The target was a bacterial methylmalonyl-CoA mutase, a vitamin B12-dependent enzyme, or possibly just one domain of it. Its site combined several loops with neighbouring helices, offering hydrophobic patches, exposed backbone and acidic side chains to a 72-residue minibinder.

Target sequence: METKRKPRILIGSIGLDGHELGALIVSRALQDAGMEVVYLGLNLTPDQVVETAIQEDVDIIGISSMSGIHLEALSDLLEDLKKSGAENISVIAGGIIPQEDLKGLEDLGVKGVFPSGSTTSEIINFINKNLLKNHQSA

Starting binder: SPEKRRALVPELDQHYRIFMRAMARQYNRMLEVIAAGEPGAVEKAIEIAELMEEMSRDFVKLPAQLIRDRLQ

Here is the predicted structure of the unmutated complex.
Amino acid sequence: METKRKPRILIGSIGLDGHELGALIVSRALQDAGMEVVYLGLNLTPDQVVETAIQEDVDIIGISSMSGIHLEALSDLLEDLKKSGAENISVIAGGIIPQEDLKGLEDLGVKGVFPSGSTTSEIINFINKNLLKNHQSA
Amino acid sequence: SPEKRRALVPELDQHYRIFMRAMARQYNRMLEVIAAGEPGAVEKAIEIAELMEEMSRDFVKLPAQLIRDRLQ
């Protein structure tokens, strides 16, 4: 497997409220790190995210959550990925996420959680490490 | 367009169903915090109630915003 293909990362916000600035800052940092970003914007449904992630052949879905619906939104997203046969696409989440919910998100299958205060370097490092693992299994 | 109208209905329904489940969870979480009565329970319960208020304000704006964005 060739590792020179740019990682392709979907960034968006599911739900009723979205802090676009944080998602845009992360998107720019990922682009500066040599990744391709598919930015979908705000107020997305899980179905819209999955459809686009498959259509664009993304490696990772990054969901910003600022509205208290993170567990339900991500549960539905991961279920829809499973139903669509796209479980190979890893999901990460960021934003306002209470500490008590970190375990619950991990149990749902979210591969990385980056609460407010996480640096863009942490996110970039996680993405690169996650993609290396995926390529090693080829 | 007719395609946009047909797609908007399940879009609104998905948002509604996510909102309803999340609100029920936050409400139950608030009740559990109150019942447990640990130090700081009152402050935490108030924080949860305030989150529920914010969630409600965001939800009631969403239909009009999506209708404008998708159909206008």

All structures and binding effects described here were computed, and none was measured. The binder met the site with two helices. The first ran past target Thr45, Ile69 and Glu72, while the second lay against target Leu16 and Gly68. Each step made paired substitutions in the running best, initially the starting design, and was compared with it.

The first step, A22Q/Q26E, ranked far lower, and no reliable binding pose emerged. On the binder's first helix, Ala22 had nestled against target Ile69 and Glu72, and Gln26 had hydrogen-bonded to the backbone of target Gly68. Glutamine may have been too bulky for the alanine's place, and glutamate brought negative charge toward an acidic surface. Either could have been responsible.

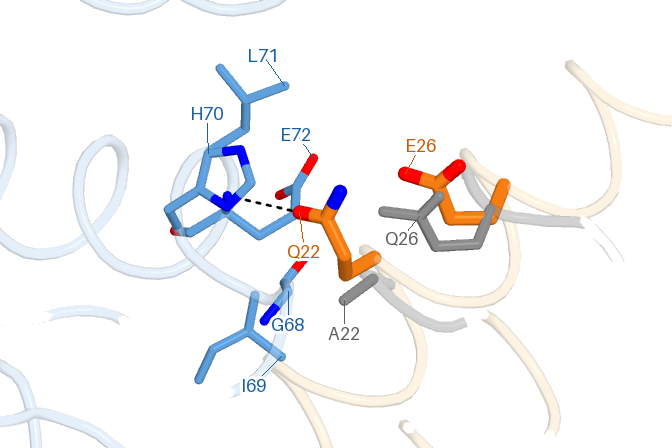
A22Q/Q26E near target Gly68, Ile69 and Glu72, with old side chains in gray, new ones in orange and target residues in blue. The close-ups each come from a single predicted structure, whose polar contacts are dashed; the description keeps to bonds found in a majority of the models.

With H15V/F19M, predicted binding was much weaker. Binder His15 had touched target Gly15, Asn43 and Thr45 and hydrogen-bonded to the Asn43 backbone. Valine touched target Leu16 and Thr45, but its side chain cannot form hydrogen bonds. Binder Met19 retained the phenylalanine's contact with target Leu16, making the histidine the likelier loss.

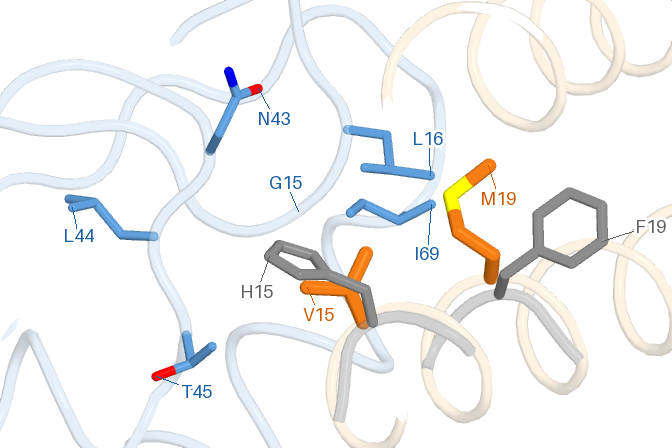
H15V/F19M beside target Gly15, Leu16, Asn43 and Thr45.

R21V/R29E was predicted to diminish binding. Binder Val21 still rested against target Glu72, but the arginine's salt bridge to target Asp76 was gone. Further along the first helix, Glu29 had no lasting contact where Arg29 had paired with target Glu100. Giving up positive charge opposite these acids probably accounted for the decline.

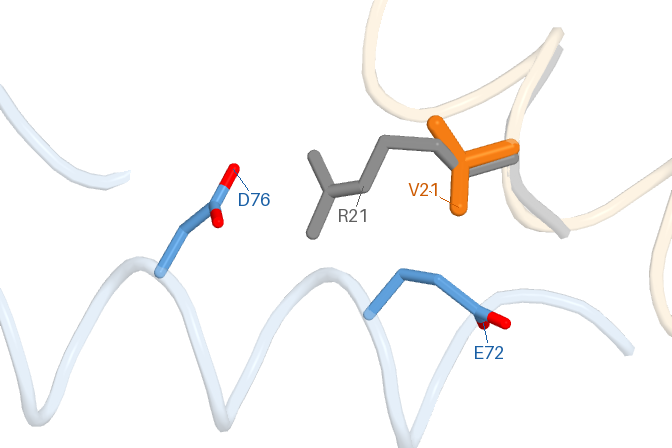
R21V with target Glu72 and Asp76.

The next step, F19W/R29I, ranked about level with the running best, which was retained. Binder Trp19 only grazed target Ile69 instead of lying against Leu16, and binder Ile29 lost the bridge to target Glu100. That bridge therefore looked dispensable, suggesting that Arg21 had been the more valuable arginine in the previous step.

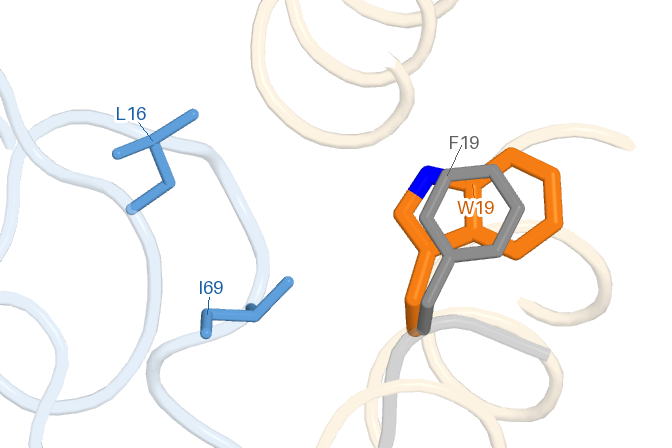
F19W near target Leu16 and Ile69.

Q14H/R25A ranked far lower and left the binder without a dependable pose. Binder Gln14 had hydrogen-bonded to both the side chain and backbone of target Asp47. Binder Arg25 had bonded to the target's Gly68 backbone, leaned on Leu71 and formed a salt bridge with Glu72. Alanine could replace none of this, although the histidine may also have contributed.

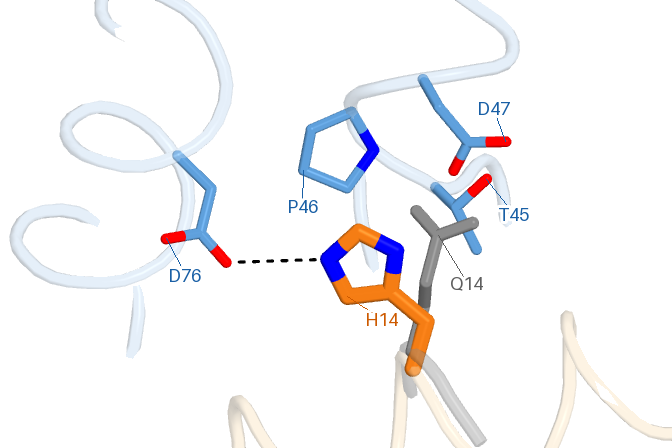
Q14H beside target Thr45, Pro46 and Asp47.

Predicted binding was essentially unchanged by Q14K/F19Y, and the pair was not kept. Binder Lys14 traded the glutamine's hydrogen bonds for a salt bridge with target Asp47, plausibly an even exchange. Binder Tyr19 touched target Ile69 and hydrogen-bonded to the target's Leu16 backbone, a bond that phenylalanine's ring could not offer.

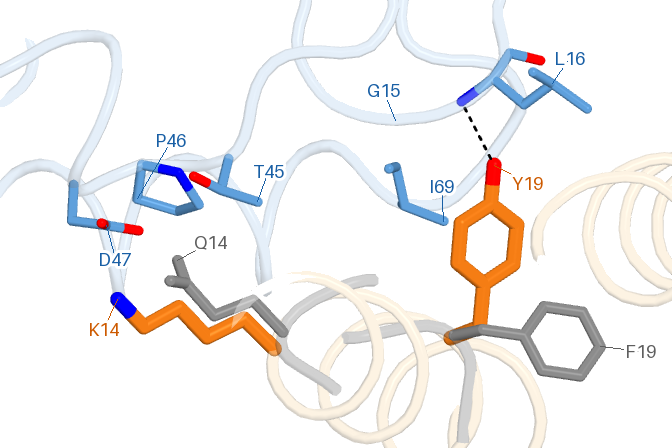
Q14K/F19Y with target Leu16, Thr45, Asp47 and Ile69.

On the second helix, E54D/L62K also made little difference to the ranking and was set aside. Binder position 54 had no persistent target contact with either acid. Binder Lys62 lost the leucine's contact with target Asn43 but stayed against Leu16, perhaps because lysine's hydrocarbon stem can partly stand in for a hydrophobic side chain.

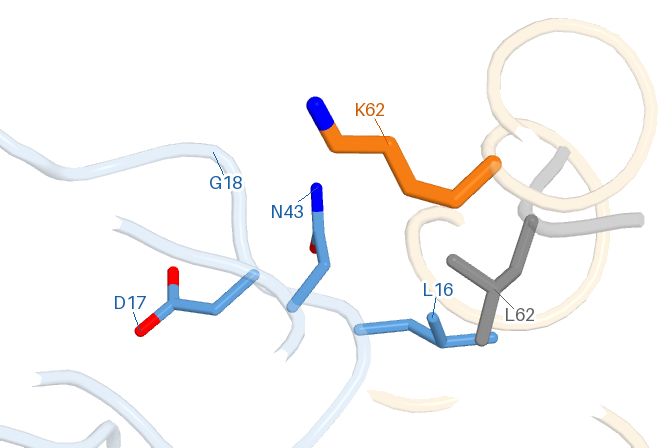
L62K near target Leu16, Asp17 and Asn43.

For I18R/D58R, predicted binding was weaker. Binder Ile18 had sat on a hydrophobic patch formed by target Pro46, Ile69 and Ala73. Arginine kept those contacts and bridged to target Asp76, while binder Arg58 bridged to target Asp17. However, binder Gln14 lost its bond to the target's Asp47 backbone, and binder His15 left target Gly15. The long side chains may have unsettled their neighbours, outweighing the new salt bridges.

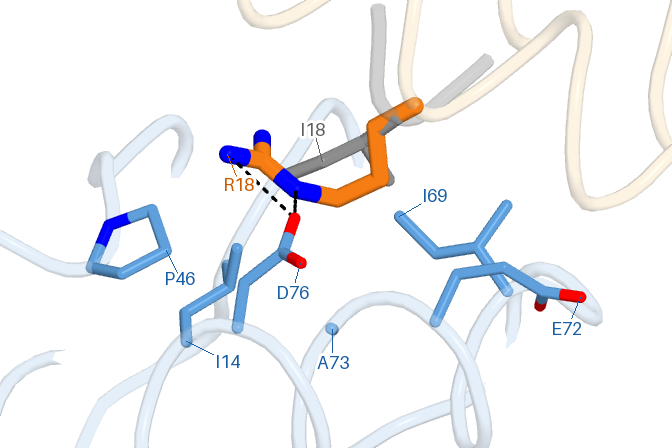
I18R among target Pro46, Ile69, Ala73 and Asp76.

A22I/R25Y was predicted to diminish binding sharply, with no convincing pose remaining. Isoleucine added branched bulk where binder Ala22 had fitted against target Ile69 and Glu72. Tyrosine lacked the charge that had paired binder Arg25 with target Glu72. Crowding and lost attraction were both plausible, and this step could not separate them.

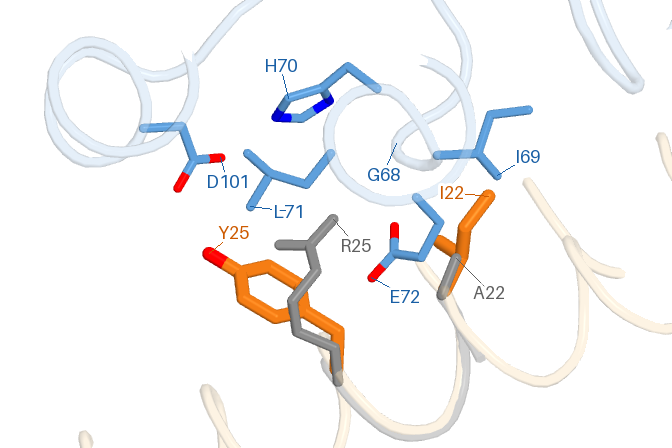
A22I/R25Y laid onto the earlier design's pose, near target Gly68, Ile69 and Glu72.

F19Y/R25K ranked far lower. Binder Lys25 preserved the salt bridge to target Glu72 but lost the Gly68 backbone bond and the Leu71 contact. Binder Tyr19 this time made no sustained contact, and binder Met55 came away from target Gly68. Since F19Y had been tolerated in another pairing, suspicion fell on the lysine. Charge alone apparently could not replace arginine's broad, hydrogen-bonding guanidinium group.

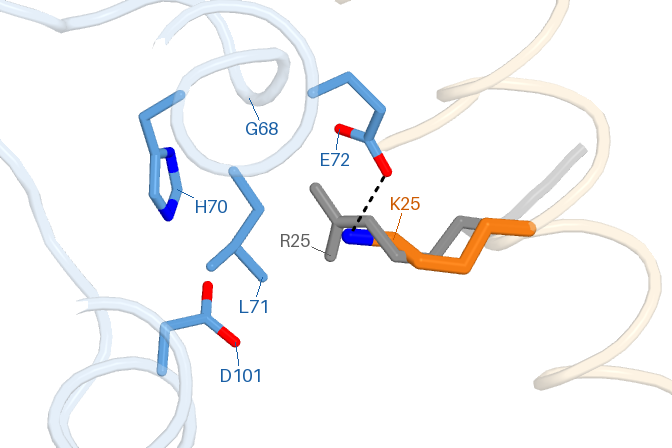
R25K with target Gly68, Leu71 and Glu72.

P10A/D58N was predicted to boost binding and became the running best. Binder Asp58 had lain against target Leu16, close to the like-charged Asp17. Asparagine kept the Leu16 contact with a similar shape and no charge, probably relieving repulsion. Binder position 10 had no regular target contact either way, but alanine favors a helix more than proline does and may have shared the credit.

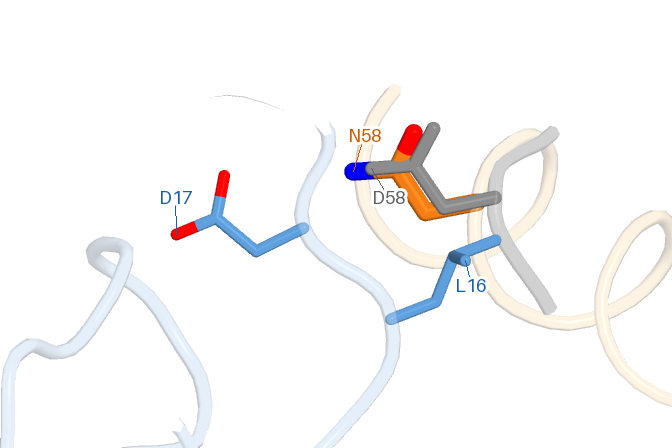
D58N beside target Leu16 and Asp17.

Built on that design, R21E/L62I ranked lower. Binder Glu21 replaced the arginine's salt bridge to target Asp76 with two negative charges close together, a likely penalty consistent with the earlier R21V step. Binder Ile62 stayed on target Leu16 but touched Asp17 in place of Asn43.

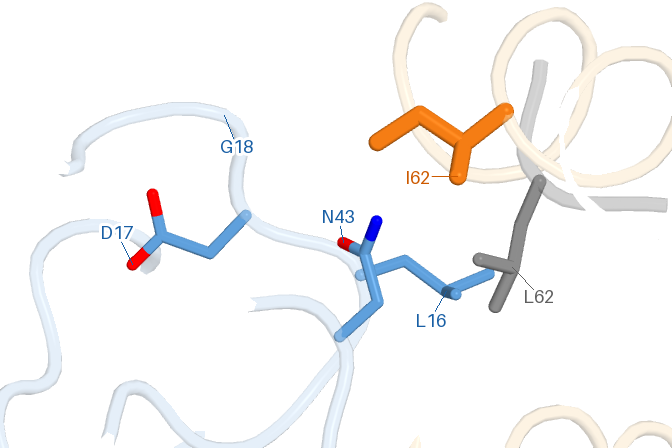
L62I near target Leu16, Asp17 and Asn43.

Predicted binding became much weaker with A22V/L51Q. Binder Val22 kept the alanine's contacts and added target Gly68, whereas binder Gln51, on the second helix, lost the leucine's contacts with target Ser67 and Gly68. Even valine may have been too large for this close approach, though the lost hydrophobic contact offered another explanation.

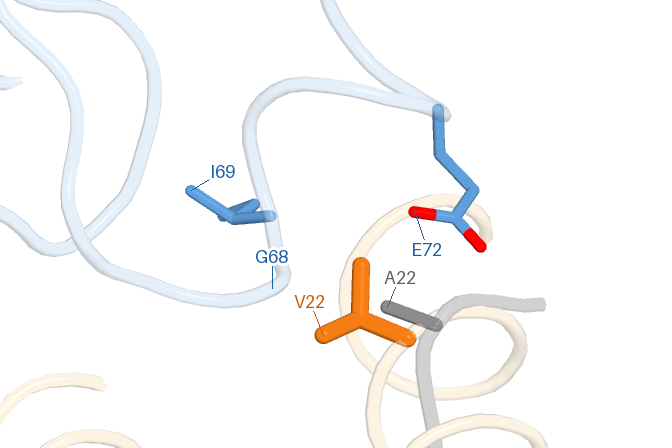
A22V against target Gly68, Ile69 and Glu72.

Q26H/R57K ranked higher and was carried forward. Binder His26 made the same hydrogen bond to the target's Gly68 backbone as glutamine had, and binder position 57 had no enduring contact before or after. Histidine's less flexible side chain might have presented that bond better, but the contacts did not explain the gain.

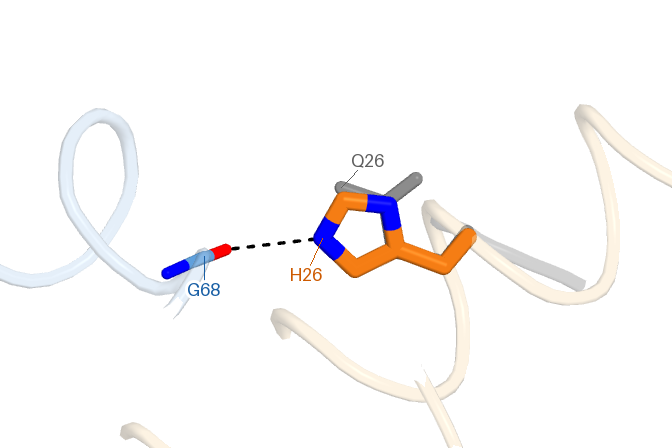
Q26H next to target Gly68.

With I18E/K44L, predicted binding was far weaker, and the pose could no longer be trusted. Glutamate at binder position 18 would have put a charge on the hydrophobic patch of target Pro46, Ile69 and Ala73, with acids nearby. Leucine could not form binder Lys44's salt bridge to target Glu100. Burying a charge seemed the larger cost, though neither substitution was tested alone.

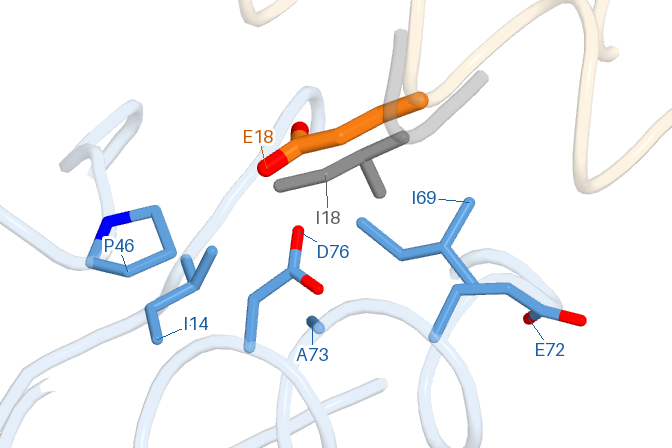
I18E laid onto the earlier design's pose, among target Pro46, Ile69, Ala73 and Asp76.

Q14L/N58Q was predicted to diminish binding. Binder Leu14 touched target Thr45 and Pro46 but gave up the hydrogen bonds to Asp47 without the compensating salt bridge that lysine had offered. Binder Asn58 had by now only brushed target Leu16, and the longer glutamine reached the target's Gly18 backbone and His19. Those additions apparently did not offset the loss at Asp47.

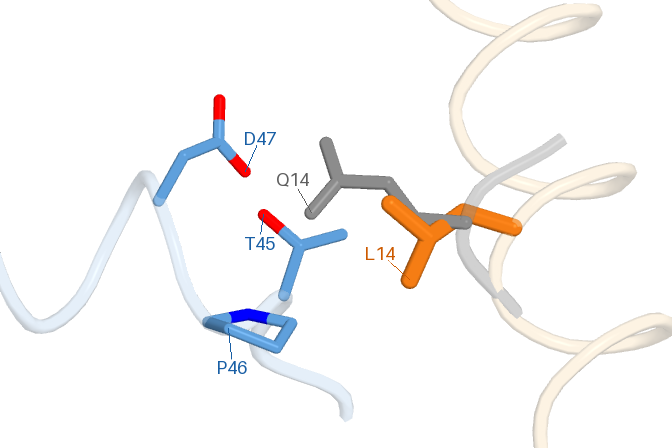
Q14L beside target Thr45, Pro46 and Asp47.

E32D/P63V gave stronger predicted binding and became the running best. Neither binder position held a target contact before or after. Elsewhere, binder Asn58 settled against target Leu16 and binder Leu62 reached target Gly15, while binder Lys44 lost its bridge to target Glu100. Removing a proline may have let the second helix sit better, but any such effect was indirect and uncertain.

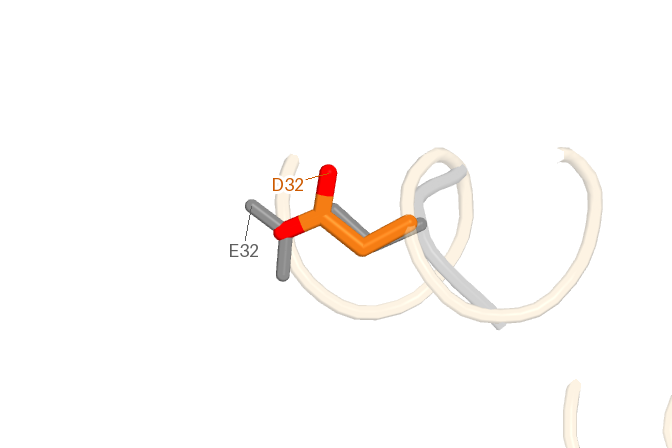
E32D on the binder, with no target residue close enough to be drawn.

This design was the overall best, carrying P10A/Q26H/E32D/R57K/D58N/P63V. It ranked far higher than the start and had a confidently predicted interface.

Final binder: SPEKRRALVAELDQHYRIFMRAMARHYNRMLDVIAAGEPGAVEKAIEIAELMEEMSKNFVKLVAQLIRDRLQ

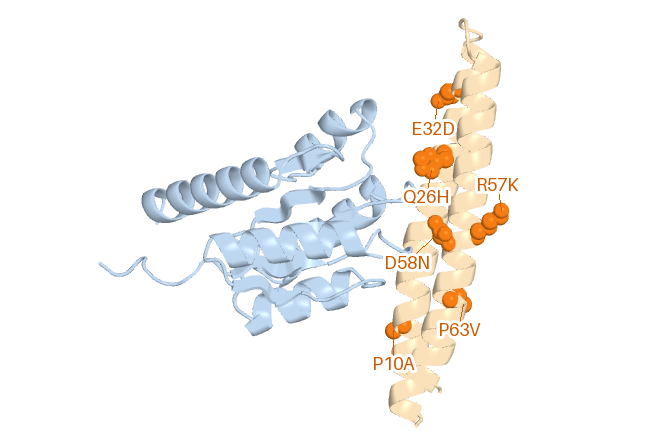
The final complex, with the target in pale blue, the binder in pale orange and side chains that differ from the start as orange spheres.

The predictions favored a binder anchored by its first helix, although paired substitutions made each position's role an inference. That meant hydrophobic Ile18 on target Pro46, Ile69 and Ala73, small Ala22 against target Ile69 and Glu72, and Arg25 linking target Gly68 and Glu72. Binder Arg21 supplied positive charge for target Asp76. Polar partners were favored at binder Gln14 for target Asp47, His15 for the target's Asn43 backbone and His26 for its Gly68 backbone. On the second helix, the favored arrangement put binder Met55 on target Ser67 and Gly68, Phe59 and Leu62 on target Leu16, and neutral Asn58 near target Asp17. Salt bridges to target Glu100 appeared optional, and replacing helical prolines may have helped. The predictions argued against enlarging binder position 22, charging position 18, replacing Arg25 even with lysine, giving up the polar contacts at positions 14 and 15, and facing the target's acids with more negative charge.